Researcher: The surface our binder covers on bacterial large ribosomal subunit protein uL10 is mostly helical, with a few adjoining loops. The binder is a two-helix minibinder of 65 residues.

The target sequence is: MPLNLEQKQAVVAEVAEVAANAFSVVAAEYRGLTVVEMTELRQQARESGVYLRVVKNTLVRKAVENTDFECIQDALLGPLIVAFSMEDPGCAARLVKTFSKDHAKLETKFVSVSGQLLEASELERLSKLPTKDQAISMLMSVMKAPVEKFVRTLAEPHAKLVRTVDAVRVQKQAA

The starting binder is: DLREELEAAFERFEERTDRAYDELDELERRGGSRREARRIVREVKRAEKKLFNSLIRYYLAEEKQ

Predicted starting complex, target first:
Amino acid sequence: MPLNLEQKQAVVAEVAEVAANAFSVVAAEYRGLTVVEMTELRQQARESGVYLRVVKNTLVRKAVENTDFECIQDALLGPLIVAFSMEDPGCAARLVKTFSKDHAKLETKFVSVSGQLLEASELERLSKLPTKDQAISMLMSVMKAPVEKFVRTLAEPHAKLVRTVDAVRVQKQAA
Amino acid sequence: DLREELEAAFERFEERTDRAYDELDELERRGGSRREARRIVREVKRAEKKLFNSLIRYYLAEEKQ
């Protein structure tokens, strides 16, 4: 049940990689959720682009060092589940808000975005953060940039980048 | 101020993405290392994250007004 040193280091490394790439995090108390409820939450997290994990606070504190989420270190109190938004800035907040409506034992303790620690009351506002497509539209409105240019810059270029990295990876695997 | 930060973040993201396409095309041509490809992609993702962080700060500031 307790992790050995090597396993702890692997958890810290995994969470650190997630924290380096995540847009936001939501931390919640999860005590009182049944095994069935936890399984459902994990399934919804996978479907929503959310990295969801129960991790000891000491490991989370180490993992978020030198990331935008370093601000949460002192807020990590009590048993928490952490949900990192990986696909868009609001997906973790939407997941937790929606799940909490039907499952009162999931109780948000804090949220963090853009290097700021925010109170649990900000969950609603983070849940309304734009999806990727909406964010592109907002950027174009604020910057008055051509719609077609933004779509190419944010959507099409990264698809090529992913394919190129995959191609290099496949070559190594085949050799 | 937040608007200026957002505009700067978008310009850096555009420049980095444009450069990354050229770098990755060259890397594919000469059979470059996986480490080089990963570094290029990480730098683009870092710029993208900074862009969205700037947008989030701008959005949250506008909402509170």

Modeller: Every structure and binding outcome here is a computer prediction, and none is a measurement. Each mutant is made from, and compared with, the best design so far, the current lead.

Researcher: What happens with Arg3 to Asn, Leu24 to Pro and Glu63 to Arg?

Modeller: That mutant ranks lower, with no reliable pose. In the starting binder, Leu24 rests against target Leu161 and Thr164, and Glu63 pairs with target Arg125. Proline may distort the first helix and the reversed charge may repel, but their effects can't be separated.

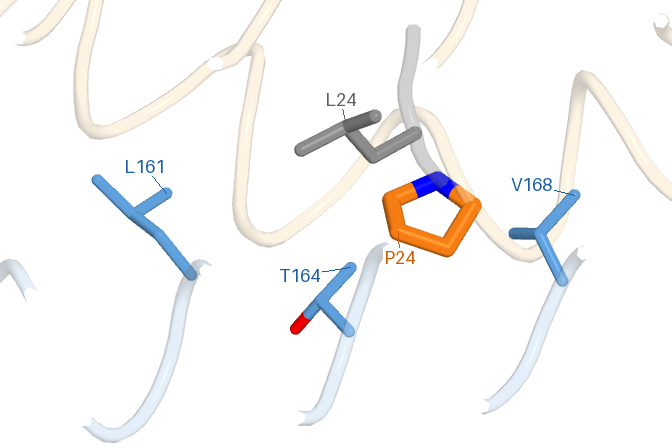
Leu24 to Pro near target Leu161, Thr164 and Val168, with the old side chain gray, the new one orange and target residues blue. Only one of the repeated predictions is pictured each time, with dashes for its possible hydrogen bonds; a bond that most other predictions lack is treated as absent in the text.

Researcher: And Glu48 to Met, Leu60 to Gly and Glu63 to Ile?

Modeller: These are predicted to weaken binding, and the binder's placement is uncertain. Replacing the glutamates removes salt bridges to target Lys132 and Arg125, while glycine may loosen the second helix.

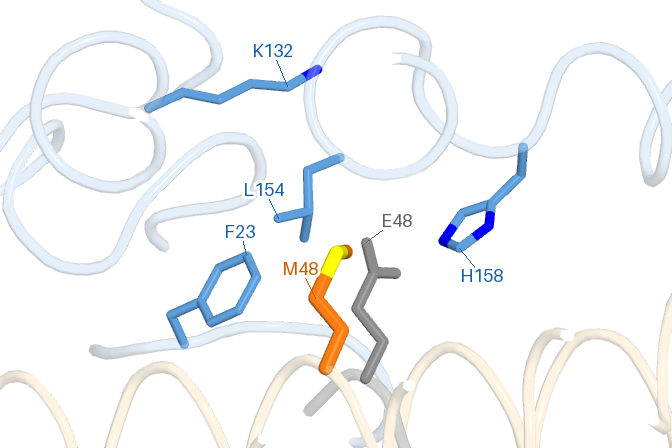
Glu48 to Met beside target Phe23, Lys132, Leu154 and His158.

Researcher: What about Ala20 to Arg, Arg34 to Met and Tyr58 to Ile?

Modeller: The combination is predicted to be damaging. It removes a positive charge near target Arg169, which might seem helpful, but also the ring lying against target Val142. Without a dependable pose, the cause stays open.

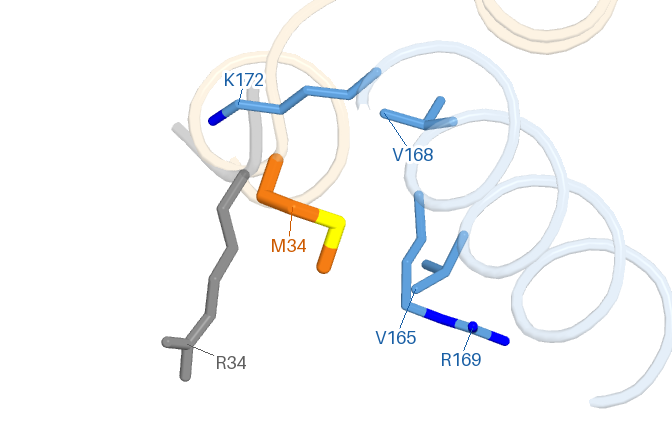
Arg34 to Met near target Val165, Val168, Arg169 and Lys172.

Researcher: How does Leu55 to Lys fare alone?

Modeller: It ranks lower and can't be placed with confidence. The leucine, in the second helix, sits against target Ala135, Met138 and Leu139. That nonpolar patch probably offers a charged side chain nothing in return for the water it must shed.

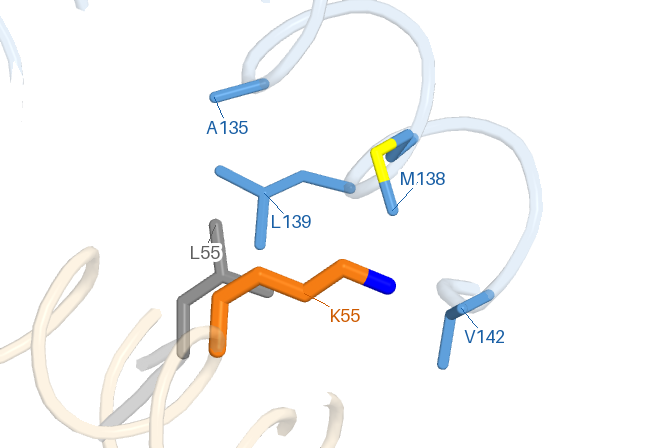
Leu55 to Lys with target Ala135, Met138, Leu139 and Val142.

Researcher: What comes of Glu7 to Gln, Lys45 to Arg and Phe52 to Trp?

Modeller: They are predicted to strengthen binding, and this mutant becomes the current lead. Binder Gln7 keeps the contact with target Met143. Where Lys45 has no steady partner, Arg45 hydrogen-bonds to the backbone of target Asn21 and Met86. Trp52 retains target Phe23 and Ala135, and its larger ring also reaches Asp88, Pro89, Pro130 and Lys132. Both gains plausibly help, though the pose shifts and no substitution is isolated.

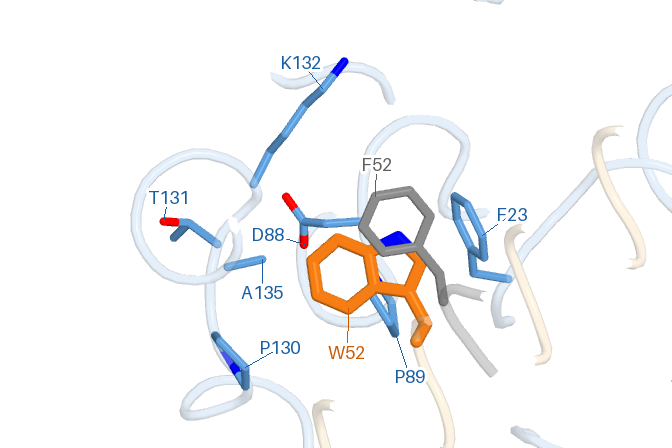
Phe52 to Trp among target Phe23, Asp88, Pro89, Pro130, Lys132 and Ala135.

Researcher: From there, what does Glu48 to Asn do?

Modeller: Predicted binding weakens. The glutamate lies against target Phe23, which the shorter asparagine only grazes. Binder Arg45 also loses its hydrogen bond to target Asn21, and binder Arg42 its salt bridge to target Glu17, so Glu48 may help seat this stretch of helix.

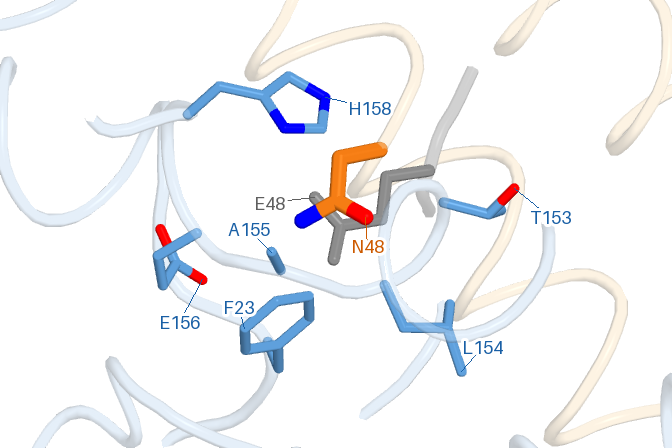
Glu48 to Asn near target Phe23, Thr153 and Leu154.

Researcher: And Gly31 to Val in the loop, with Trp52 to Lys and Leu55 to Tyr?

Modeller: This one ranks far lower, with no trustworthy pose. Lysine can't reproduce tryptophan's broad, flat surface, and tyrosine may crowd the patch around target Leu139. Valine could also strain the loop.

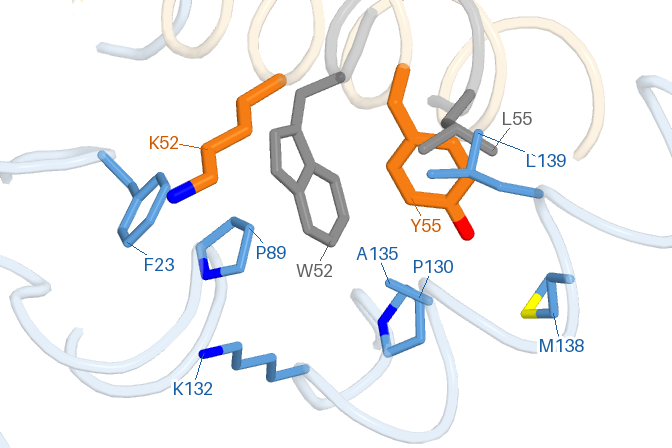
Trp52 to Lys and Leu55 to Tyr with target Phe23, Pro89, Ala135, Met138 and Leu139.

Researcher: What of Glu28 to Gly, Arg45 to Gln and Trp52 to Tyr?

Modeller: They are predicted to be severely damaging, and no clear pose emerges. Glutamine may fall short of the target backbone that arginine reaches, tyrosine is smaller than tryptophan, and glycine tends to destabilize helices. Any of these could contribute.

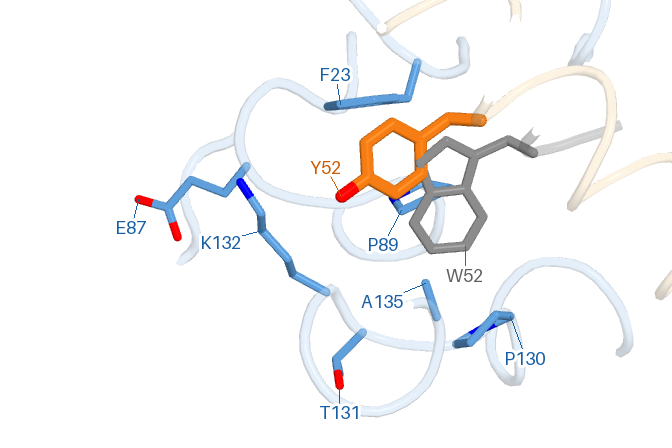
Trp52 to Tyr among target Phe23, Pro89, Pro130 and Lys132.

Researcher: How about Arg3 to Lys, Arg45 to Leu and Tyr59 to Arg?

Modeller: The mutant ranks lower. The pose shifts, and each position loses hydrogen bonding to the target's backbone: 3 to Val142, 45 to Asn21 and Met86, and 59 to Lys128. Binder Leu45 merely brushes target His158. Those lost polar links are a likely cause.

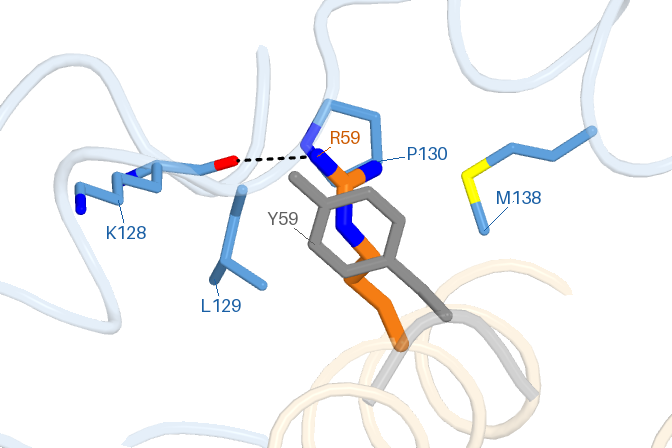
Tyr59 to Arg beside target Lys128, Leu129, Pro130 and Met138.

Researcher: What happens with Leu24 to Phe and Val41 to Phe?

Modeller: The pair is predicted to be highly advantageous, and both enter the current lead. Binder Leu24 hardly reaches target Leu161, whereas Phe24 lies against Lys160, Leu161 and Thr164. On the second helix, position 41 trades target Val162 for Asn21, Pro157, His158 and Leu161. The rings seem to fill space around the same target helix, though their separate shares are unknown.

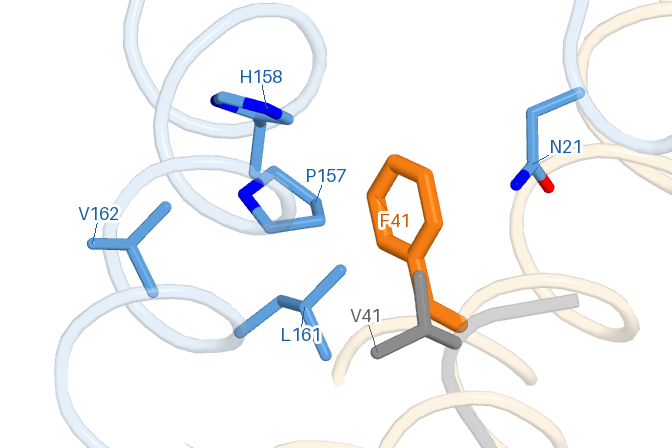
Val41 to Phe with target Asn21, Pro157, His158, Leu161 and Val162.

Researcher: And Gln7 to Phe, Glu11 to Tyr and Trp52 to Lys?

Modeller: Binding is predicted to weaken greatly, and the pose is unresolved. Binder positions 7 and 11 normally sit by target Met143. Lysine at 52 again gives up the ring and could put like charge near target Lys132, but the accompanying substitutions may matter too.

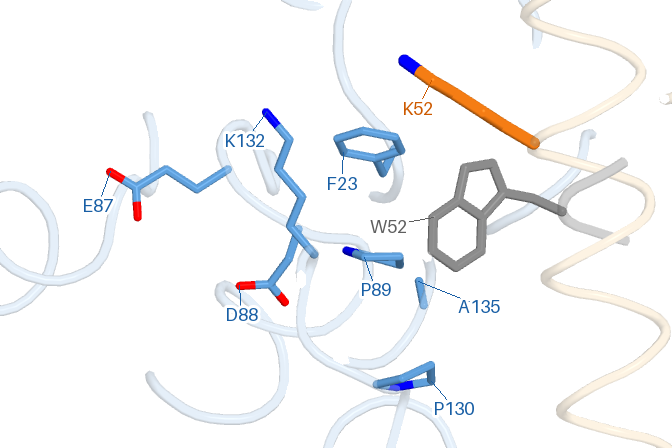
Trp52 to Lys among target Phe23, Asp88, Pro89, Pro130 and Lys132.

Researcher: What do Phe10 to Ala and Asp25 to Arg do?

Modeller: Together they rank lower. In the first helix, Ala10 still touches target Met143 and Phe150 but loses Leu139 and Thr153. Binder Arg25 forfeits aspartate's salt bridge to target Lys160 and finds no steady partner. Either loss could be responsible.

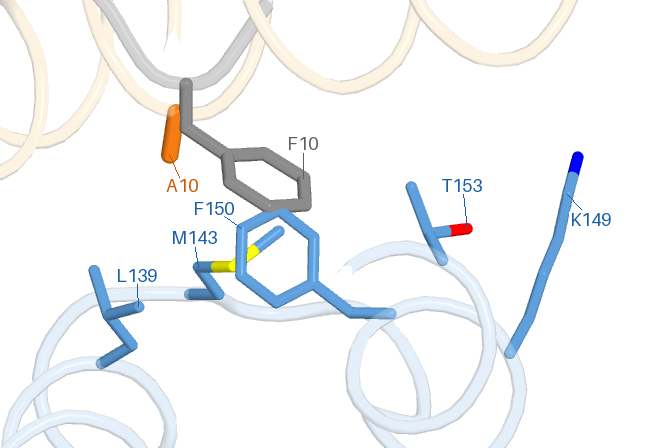
Phe10 to Ala with target Leu139, Met143, Phe150 and Thr153.

Researcher: What about Arg45 to Phe by itself?

Modeller: It is predicted to be very damaging. The ring settles against target His158 and Val162 in a shifted pose, and it can't donate arginine's hydrogen bonds to the backbone of target Asn21 and Met86. This single substitution suggests that bulk is no replacement for arginine's polar tip.

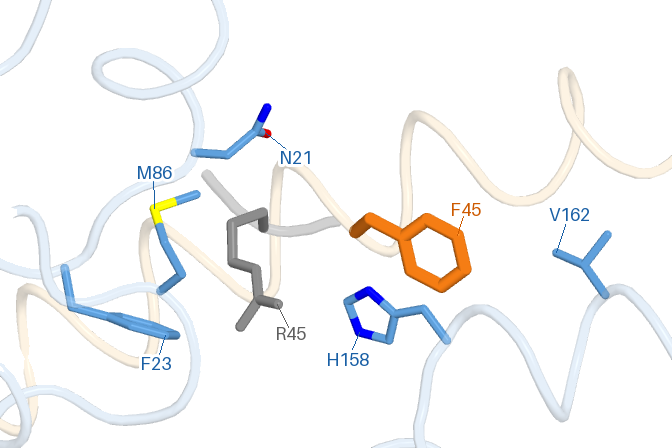
Arg45 to Phe near target Asn21, Phe23, Met86, His158 and Val162.

Researcher: And Arg45 to Phe together with Glu11 to Gln?

Modeller: That also ranks far lower. Neither new side chain holds a steady contact. Binder Glu11 only skims target Met143 to begin with, so losing the arginine is the likelier explanation.

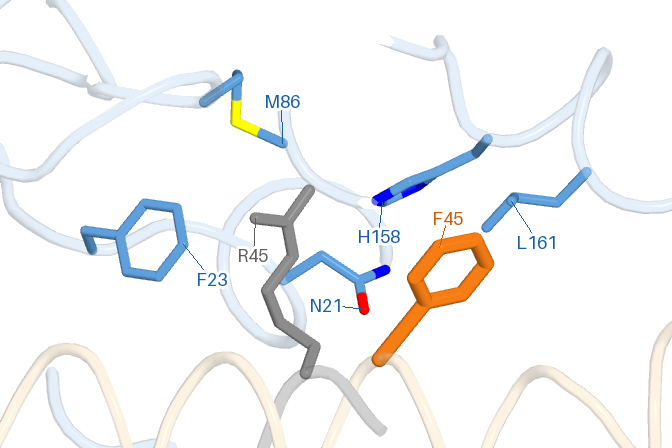
Arg45 to Phe near target Asn21, Phe23, Met86, His158 and Leu161.

Researcher: How do Glu28 to Tyr and Arg34 to Trp fare?

Modeller: They are predicted to weaken binding. Binder Tyr28 lies along target Ala167, Val168 and Gln171, but gives up a salt bridge to target Lys160 and a hydrogen bond to Thr164. Binder Trp34 keeps arginine's neighbours, target Val165 and Arg169. Binder Asp25 also loses its pairing with that lysine, so the new packing apparently doesn't repay the polar losses.

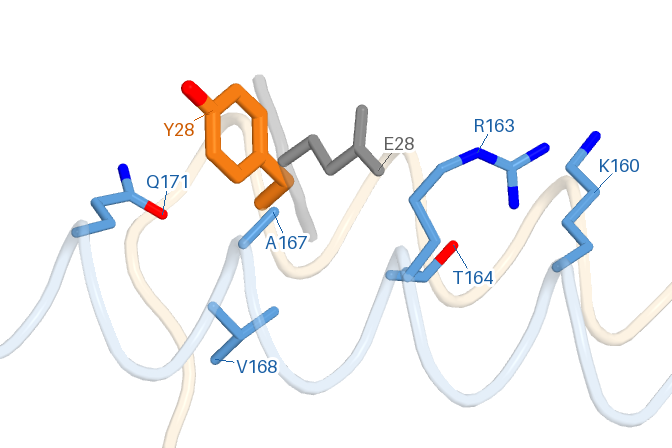
Glu28 to Tyr beside target Lys160, Thr164, Ala167, Val168 and Gln171.

Researcher: What comes of Lys49 to Trp and Leu55 to Ser?

Modeller: The mutant ranks much lower and has no convincing pose. Binder Lys49 pairs with target Asp68 and hydrogen-bonds to the backbone of target Ala20 and Ala22, a role tryptophan is unlikely to fill. Small, polar serine probably also leaves the patch around target Leu139 poorly covered.

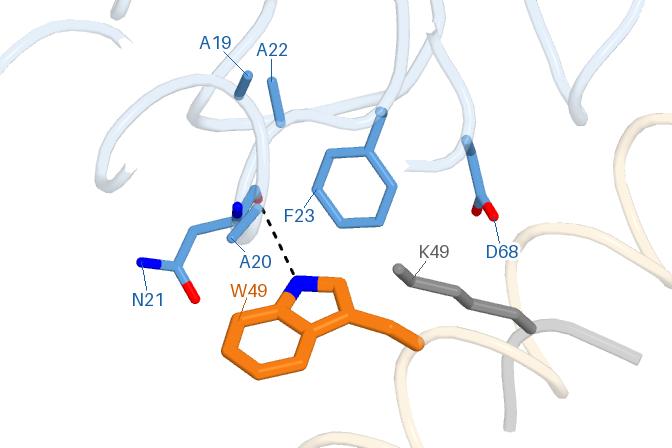
Lys49 to Trp with target Ala20, Ala22, Phe23 and Asp68.

Researcher: What does Tyr21 to Lys do?

Modeller: It ranks higher and is carried into the current lead. The tyrosine, on the first helix, rests against target Glu156 and Lys160, whereas lysine forms a salt bridge with that glutamate. The charge match probably explains the gain, even though binder Glu28 loses its bridge to target Lys160.

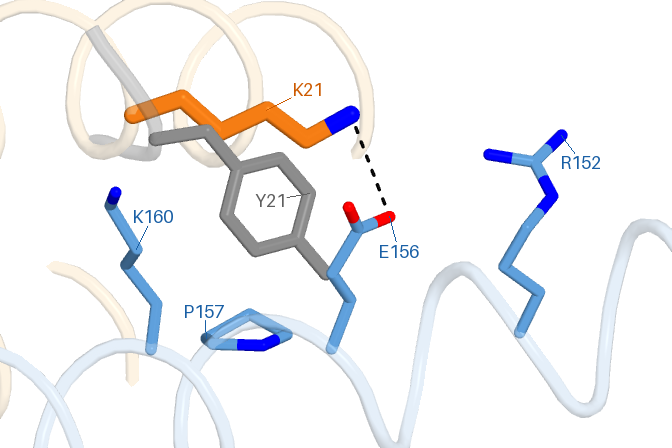
Tyr21 to Lys near target Arg152, Glu156, Pro157 and Lys160.

Researcher: And Glu14 to Met with Thr17 to Ser?

Modeller: These are predicted to weaken binding sharply. Methionine touches target Lys149, Phe150 and Thr153 but lacks glutamate's salt bridge to that lysine. Serine, without threonine's methyl group, scarcely reaches target Pro157. Farther off, binder Arg45 loses its hydrogen bond to target Met86, so the disturbance may spread across the interface.

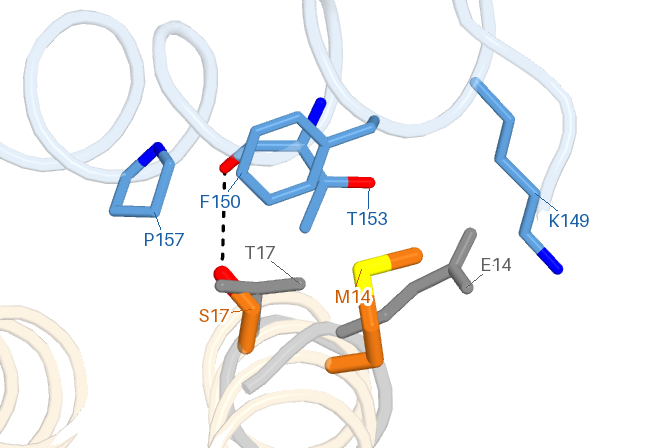
Glu14 to Met and Thr17 to Ser with target Lys149, Phe150, Thr153 and Pro157.

Researcher: Which design is best overall?

Modeller: The one carrying Glu7 to Gln, Tyr21 to Lys, Leu24 to Phe, Val41 to Phe, Lys45 to Arg and Phe52 to Trp. It ranks far higher than the start, and its interface is predicted with confidence.

Its sequence is: DLREELQAAFERFEERTDRAKDEFDELERRGGSRREARRIFREVRRAEKKLWNSLIRYYLAEEKQ

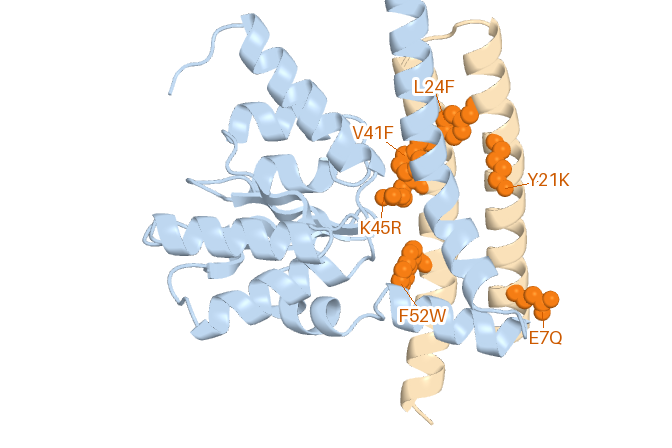
The whole final complex, with the target pale blue, the binder pale orange and side chains that differ from the start as orange spheres.

Researcher: So what does this target want from a binder?

Modeller: The predictions favor large nonpolar side chains along both helices. Binder Phe10 and Leu55 cover the patch around target Leu139, binder Phe24 and Phe41 meet at target Leu161, and binder Trp52 sits among target Phe23, Pro89 and Pro130. The evidence for the aromatic rings comes from combined substitutions, so their individual weights are uncertain.

Around that packing, the predictions favor matched polar groups. Single substitutions support binder Arg45 reaching the target's backbone, binder Lys21 facing target Glu156, and binder Glu48 beside target Phe23. Combined ones suggest keeping the binder's Glu14, Asp25 and Lys49 opposite target Lys149, Lys160 and Asp68, respectively, along with binder Thr17 and Glu28. The predictions disfavor lysine at 55, a nonpolar residue at 45, combinations that replace Trp52, and extra packing bought by giving up those salt bridges.